Researcher: The target is a type II toxin-antitoxin system RelE/ParE family toxin from Chitinophagaceae, possibly one domain of it: MPKYFITKKAVEDLTAIWEYTFETWSERQADKYYAMLAATFEQILEHPEMGKKYPEVDAGLMGLRVGKHIVFYRMMPANDIEVIRILHQSMDLKSRMEE

The starting nanobody, numbered sequentially, is: QVQLVESGGGLVQAGDSLRLSCAASGRTYSLVQMAWFRQAPGKEREFVAAIDLYFGRTYYADSVRGRFTISKDNAKNTVNLRMNSLKSEDTAIYYCAALEYLALNALHEPEVYDYWGQGTQVTVSS

Co-folded model of the target and the binder:
């Protein structure tokens, strides 16, 4: 069964998004946005090819837009997925990917 | 390198409570998810509980939900399992496991975890 693995950096991204949403709107909205992002990981497992390629950022990198963010991921053996980063669409992607 | 050391196992009577601890050492900042598994004689290692170290979200096997509580101690790099209302079927070796990823669709799969402790025996007598 295919699995997704969320890197430490991506979990930090997710945490920051949750905290920002919590402070700006509410805990309910933060949990909803978190759930939407988590559901996207499952969608990527089912159809990993549907993301846009980002070779200008890093070779093999794929991205799928969800709300105002892009879920960046890489395909792994056994159809597994590694979620690399979750970045706001307005960010300098190359700079943030190298952090 | 991460090392996990379990403690708190022992012999108790049905209905008793017991608290297990898992102390993590080494490159513990790399850990994202921790879990407890157990293995009874002649059975495969089975999932008991997991915790997301960043959000503090907790997950439980149906057989222990409502009786067991996983928690982390922010000050000590430890994850605890408080086991209430113990039953004879809870008798097993309890293992702490840790992962440098969050893998929510595979919480119950032992092969996903990078690090394991040596285990601590819990025996529940009637």
């Amino acid at each position: 069964m295919p699995k997704y693995f969320i890197t430490k950096k991506a979990v930090e991204d997710l945490t920051a998004i949750w905290e920002y949403t919590f402070e700006t709107w509410s805990e309910r909205q933060a949990d909803k946005y978190y759930a939407m992002l988590a559901a996207t990981f499952e969608q990527i497992l089912e159809h990993p090819e549907m993301g846009k390629k980002y070779p200008e950022v890093d070779a093999g990198l794929m991205g799928l837009r969800v709300g105002k963010h892009i879920v960046f991921y890489r395909m792994m053996p056994a159809n597994d997925i590694e979620v690399i980063r979750i970045l706001h669409q307005s960010m300098d992607l190359k700079s943030r990917m190298e952090e | 390198q991460v090392q996990l050391v379990e403690s708190g196992g022992g012999l108790v009577q049905a209905g008793d409570s017991l608290r297990l601890s898992c102390a993590a050492s080494g490159r513990t900042y790399s850990l994202v998810q921790m879990a407890w598994f157990r293995q009874a004689p002649g059975k495969e290692r089975e999932f008991v509980a997991a915790i997301d170290l960043y959000f503090g979200r907790t997950y439980y096997a149906d057989s222990v939900r409502g009786r067991f509580t996983i928690s982390k101690d922010n000050a000590k790099n430890t994850v605890n399992l408080r086991m209430n209302s113990l039953k004879s079927e809870d008798t097993a070796i309890y293992y702490c496991a840790a992962l440098e990823y969050l893998a929510l669709n595979a919480l119950h799969e032992p092969e996903v975890y990078d690090y394991w402790g040596q285990g601590t025996q819990v025996t529940v007598s009637s």

Modeller: All structures and changes in binding discussed here are computed, and none is confirmed by measurement.

Researcher: What does E109F do in the binder's CDR3?

Modeller: Predicted affinity decreases sharply. Glu109 forms a salt bridge with the target's Lys3, which phenylalanine cannot do, and the model finds no reliable placement for the variant. The starting design remains the parent.

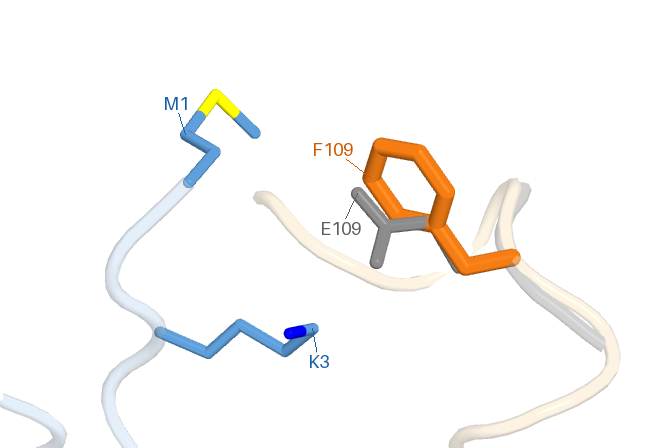
E109F overlaid on the parent's pose near target Met1 and Lys3, with the old side chain gray, the new one orange and target residues blue. Throughout, dashed lines are the polar contacts of just the one model drawn; the discussion ignores those that don't recur across predictions.

Researcher: And Y54P, in CDR2?

Modeller: Predicted binding is much weaker, with no dependable pose. Tyr54 lies against Lys8, Val11 and Glu12 on a target helix. Proline removes the aromatic surface and restricts the backbone, and either could matter.

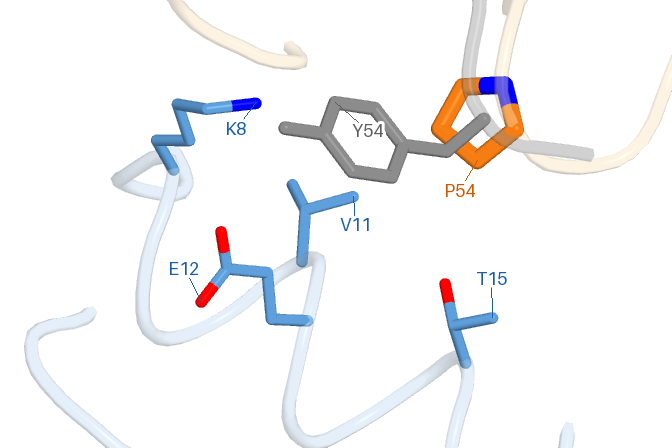
Y54P beside target Lys8, Val11, Glu12 and Thr15.

Researcher: What about L99G, in CDR3?

Modeller: The predicted effect is positive, and this design becomes the parent. Neither leucine nor glycine holds a steady contact with the target here. Elsewhere, the binder's Leu104 gains contact with target Ile6, while its Val32 loses target Val11. Glycine may let the loop settle differently, but that is an inference.

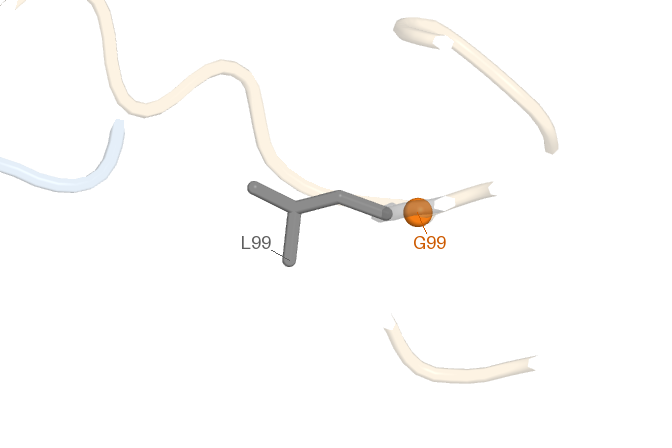
L99G, with no target residue close enough to be drawn.

Researcher: With Gly99 in place, how does L104M fare in the same loop?

Modeller: It is computed to be unfavorable, so Leu104 stays. Leucine rests on the target's Tyr4 and Ile6; methionine keeps both and also reaches Tyr34 and Phe41. The added contacts don't explain the decline, though ordering a more flexible side chain may carry a cost.

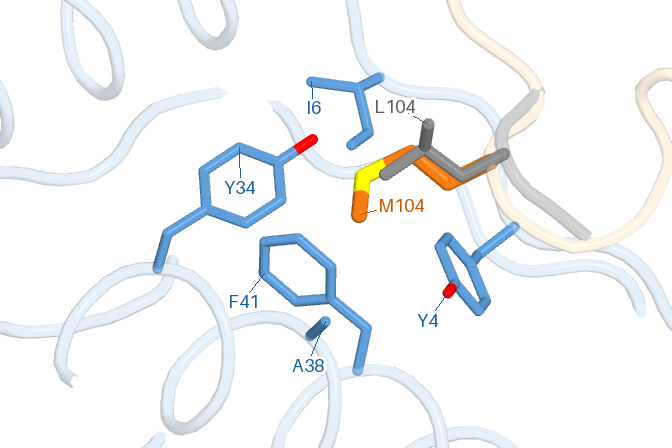
L104M among target Tyr4, Ile6, Tyr34, Ala38 and Phe41.

Researcher: What happens with F55V, in CDR2?

Modeller: Predicted affinity decreases greatly, and the complex has no trustworthy arrangement. Phe55 covers the target's Leu14, Thr15, Trp18 and Tyr34. Valine is hydrophobic too, but it is short and branches next to the backbone, so it probably cannot reach across this helical surface.

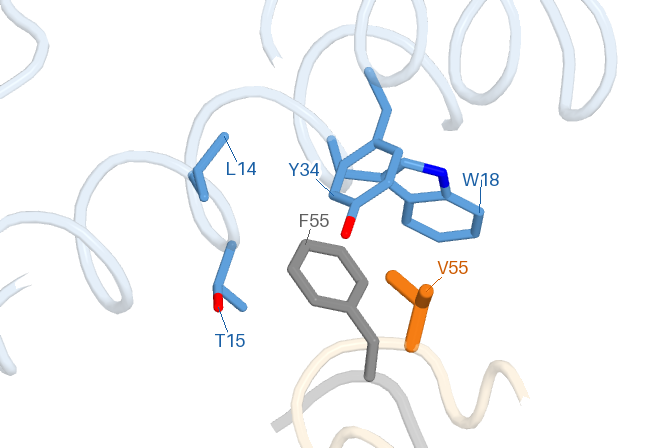
F55V facing target Leu14, Thr15, Trp18 and Tyr34.

Researcher: And Y29D, in CDR1?

Modeller: Predicted binding is stronger, and Asp29 joins Gly99 in the parent. Tyr29 only grazes the target's Lys8 at this stage, whereas Asp29 makes a backbone hydrogen bond to it. A negative charge near lysine may also help, although no salt bridge appears.

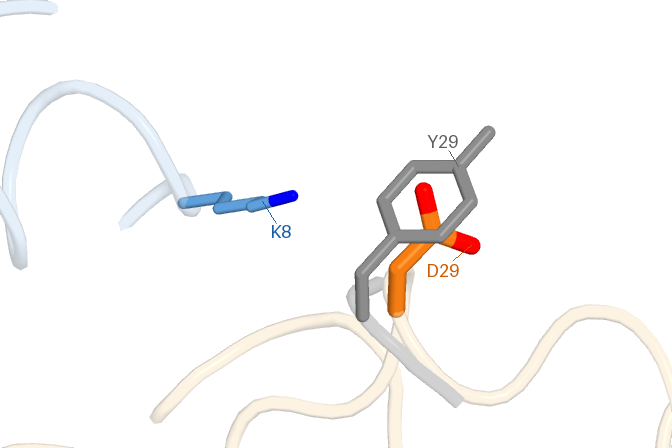
Y29D next to target Lys8.

Researcher: What does E109P do in CDR3?

Modeller: The predicted effect is strongly negative, with no convincing pose. In this parent Glu109 hardly meets the target's Lys3, so direct contact explains little. Both proline and phenylalanine remove a negative charge, which may matter near that lysine or for the loop's own shape.

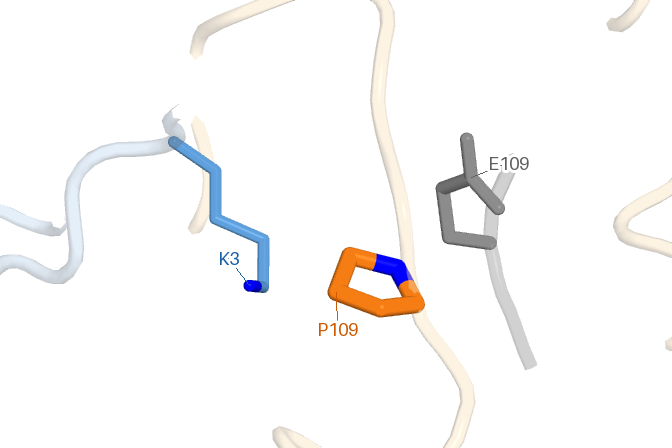
E109P near target Lys3.

Researcher: How about Y101G, also in CDR3?

Modeller: It is computed to be highly unfavorable, and the binder's placement becomes uncertain. Tyr101 sits against the target's Phe5, Thr7 and Glu82, and hydrogen bonds to Glu82. Glycine has no side chain to supply either the packing or the polar partner, and it may loosen the loop.

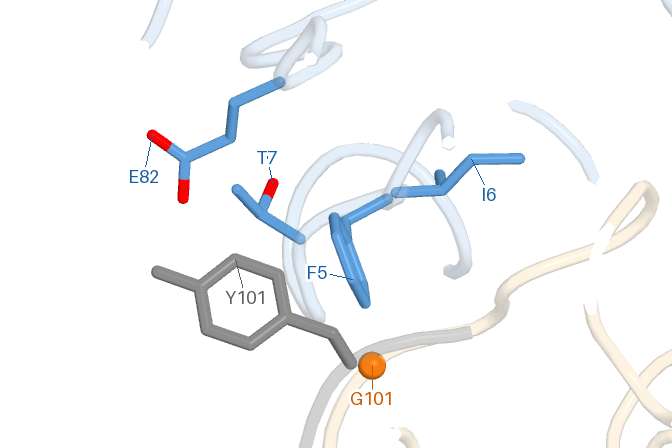
Y101G opposite target Phe5, Ile6, Thr7 and Glu82.

Researcher: And E111D, further along CDR3?

Modeller: Predicted affinity is essentially unchanged, so the parent keeps Glu111. Glutamate both packs against the target's Lys3 and forms a salt bridge with it. The shorter aspartate retains only the bridge, which suggests that charge matters more than length here.

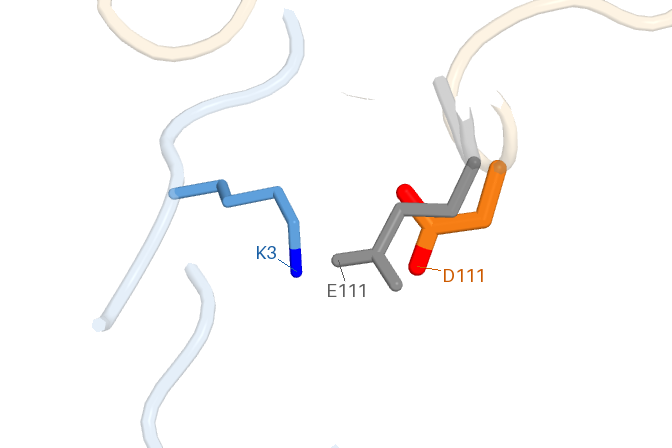
E111D beside target Lys3.

Researcher: What comes of N105I, in the middle of CDR3?

Modeller: Predicted binding is far weaker, and no pose can be trusted. Asn105 hydrogen bonds to the backbone of the target's Pro2 and Tyr4, and also leans on Tyr4. Isoleucine is similar in size but lacks the amide, likely leaving those backbone groups without a partner.

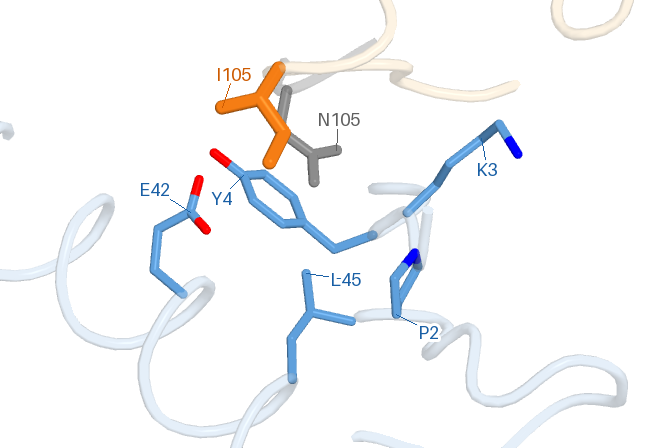
N105I overlaid on the parent's pose near target Pro2, Lys3, Tyr4, Glu42 and Leu45.

Researcher: And N105Q at the same position?

Modeller: Again predicted affinity decreases steeply, without a well-defined complex. Glutamine keeps the amide but sets it one carbon further out. Hydrogen bonds depend on distance and angle, so it probably fits the backbone of target Pro2 and Tyr4 poorly.

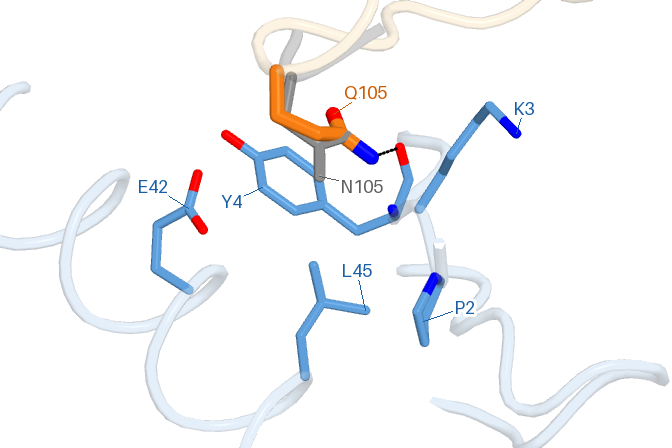
N105Q near target Pro2, Lys3, Tyr4, Glu42 and Leu45.

Researcher: Back in CDR2, what does F55Q do?

Modeller: It is computed to be favorable, and the parent now carries Asp29, Gln55 and Gly99. Glutamine gives up phenylalanine's contact with target Leu14 but still lies against Thr15, Trp18 and Tyr34. Being longer than valine, it may supply the necessary reach without a ring. The contacts don't show why it outperforms phenylalanine.

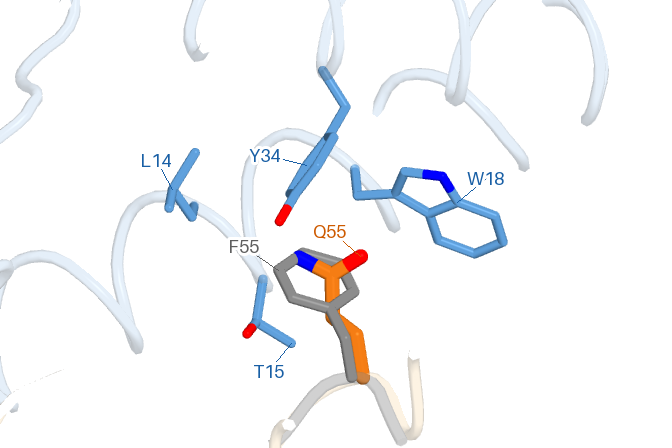
F55Q facing target Leu14, Thr15, Trp18 and Tyr34.

Researcher: How does Y101K fare in CDR3?

Modeller: The predicted effect is about neutral, and Tyr101 stays. Lysine keeps the contact with target Phe5, loses Ile6 and Thr7, and replaces the hydrogen bond to Glu82 with a salt bridge. The charge pair plausibly offsets the lost packing, which glycine has no means of doing.

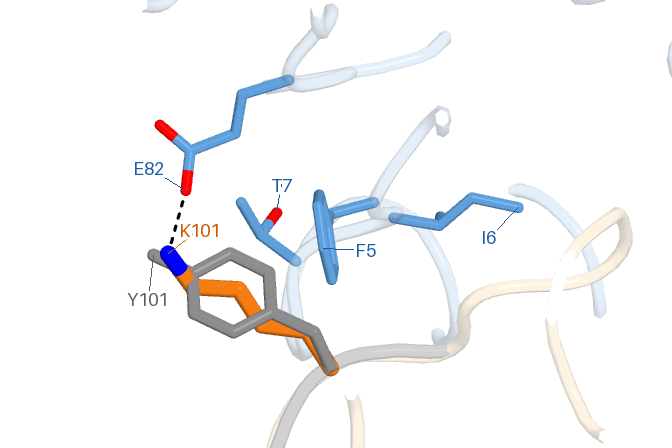
Y101K opposite target Phe5, Ile6, Thr7 and Glu82.

Researcher: What about V112I, late in CDR3?

Modeller: Predicted binding is weaker. Both side chains touch the target's Lys3 and Phe5, but with isoleucine the binder's Ala103 loses target Phe5 and its Leu104 loses target Ile6. The extra carbon may nudge the loop away from the target strand.

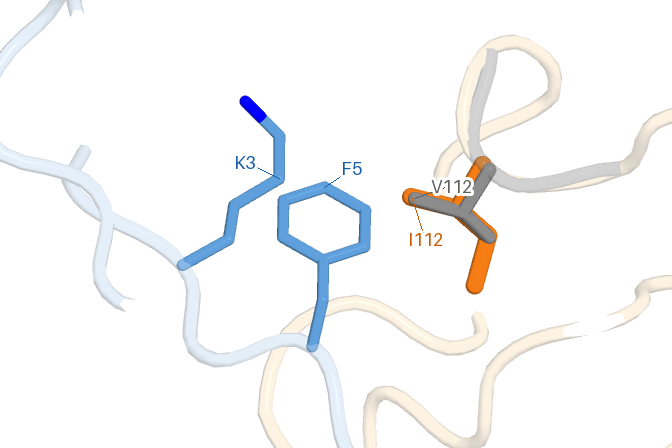
V112I against target Lys3 and Phe5.

Researcher: What does E111D do now that the parent has Gln55?

Modeller: Predicted affinity again holds about level, and Glu111 remains. As before, aspartate preserves the salt bridge to target Lys3 while giving up the packing, so either acid seems to serve.

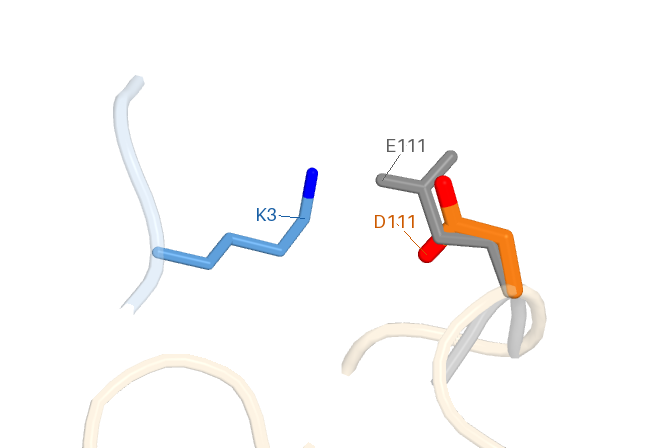
E111D in the Gln55 parent, beside target Lys3.

Researcher: And A106M, in CDR3?

Modeller: The predicted effect is very negative, and the model cannot settle on a pose. Ala106 tucks against Lys3, close to the start of the target chain. There may simply be too little room for methionine.

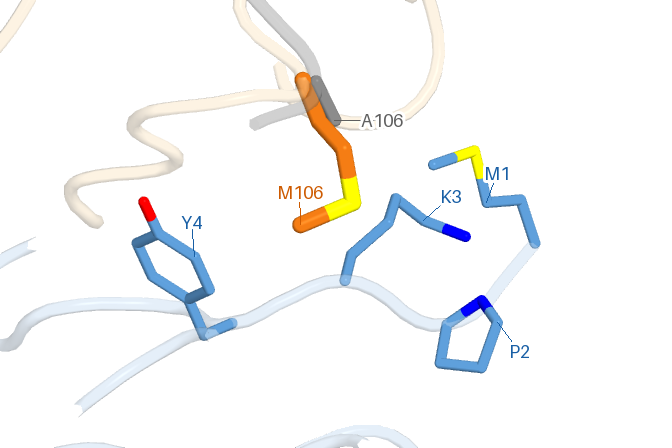
A106M overlaid on the parent's pose near target Met1, Pro2, Lys3 and Tyr4.

Researcher: What happens with R57M, in CDR2?

Modeller: Predicted affinity decreases by a wide margin. Arg57 forms a salt bridge with the target's Asp31 and rests on Tyr34. Methionine holds no lasting target contact, and the binder's Gln55 also loses target Thr15. The charge pair probably helps hold this loop in position.

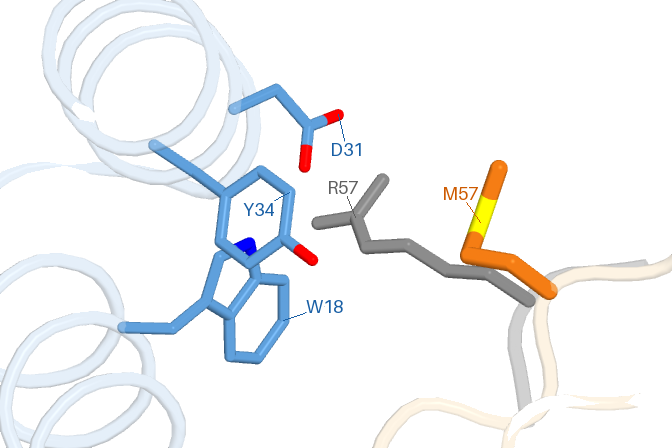
R57M near target Trp18, Asp31 and Tyr34.

Researcher: How about N105F, in CDR3?

Modeller: It is computed to be strongly unfavorable, with no reliable pose. The bulky ring cannot reproduce asparagine's hydrogen bonds to the backbone of target Pro2 and Tyr4. Taken with isoleucine and glutamine, this suggests that the site needs both the amide and its short reach.

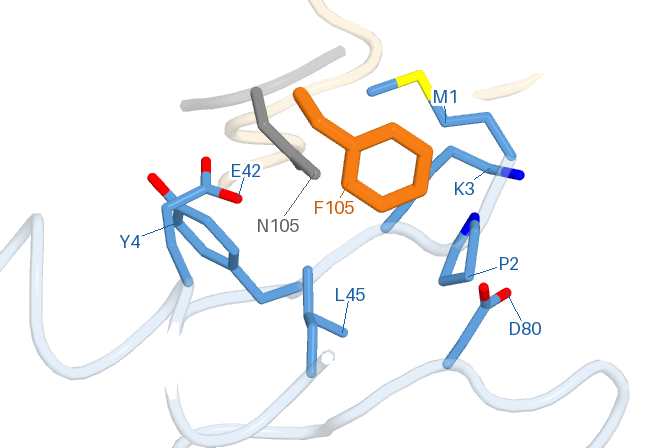
N105F overlaid on the parent's pose near target Met1, Pro2, Lys3, Tyr4, Glu42, Leu45 and Asp80.

Researcher: And V32I, in CDR1?

Modeller: Predicted binding is much weaker, so Val32 stays. In this parent valine touches the target's Lys8 and Val11, and isoleucine does the same. The contacts leave so large a drop unexplained, though crowding is possible.

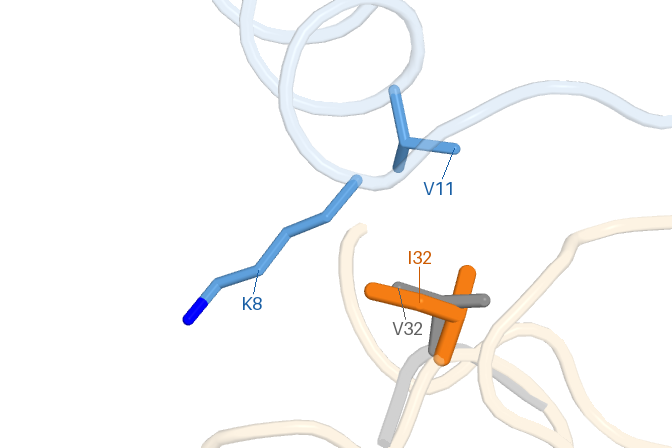
V32I against target Lys8 and Val11.

Researcher: Which design is best overall?

Modeller: The one combining Y29D, F55Q and L99G. Its predicted binding is far stronger than the starting design's, and its interface is modelled with confidence.

Its sequence is: QVQLVESGGGLVQAGDSLRLSCAASGRTDSLVQMAWFRQAPGKEREFVAAIDLYQGRTYYADSVRGRFTISKDNAKNTVNLRMNSLKSEDTAIYYCAAGEYLALNALHEPEVYDYWGQGTQVTVSS

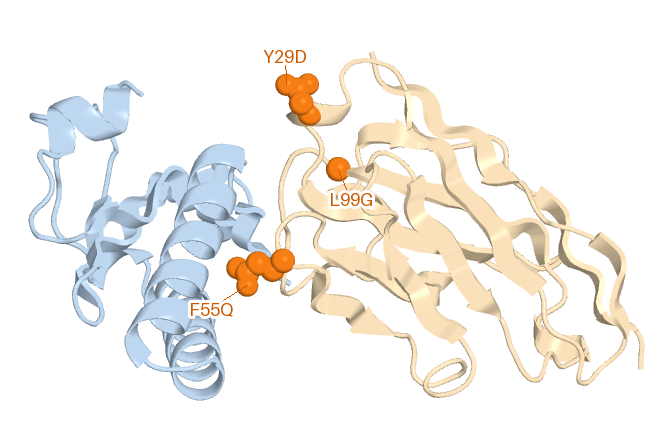
The whole final complex, with the target pale blue, the binder pale orange and side chains that differ from the start as orange spheres.

Researcher: What does this target want from a binder?

Modeller: The predictions favor a CDR3 fitted closely along the target from Pro2 to Thr7. The binder's Asn105 bonds to the target backbone there, as does Leu102, which is left untested. Position 101 suits tyrosine or lysine, each able to touch target Phe5 and pair with Glu82. Leucine is preferred at 104 and glycine at 99, with glutamate at 109 and either acid at 111 near target Lys3.

On the target's helices, the predictions favor the binder's Arg57 opposite Asp31, glutamine at 55 across Thr15, Trp18 and Tyr34, tyrosine at 54 against Val11 and Glu12, and aspartate at 29 beside Lys8.

They argue against enlarging the binder's Val32, Ala106 or Val112, replacing Asn105, removing the charge at 57 or 109, putting proline at 54, or shrinking to valine at 55 or glycine at 101.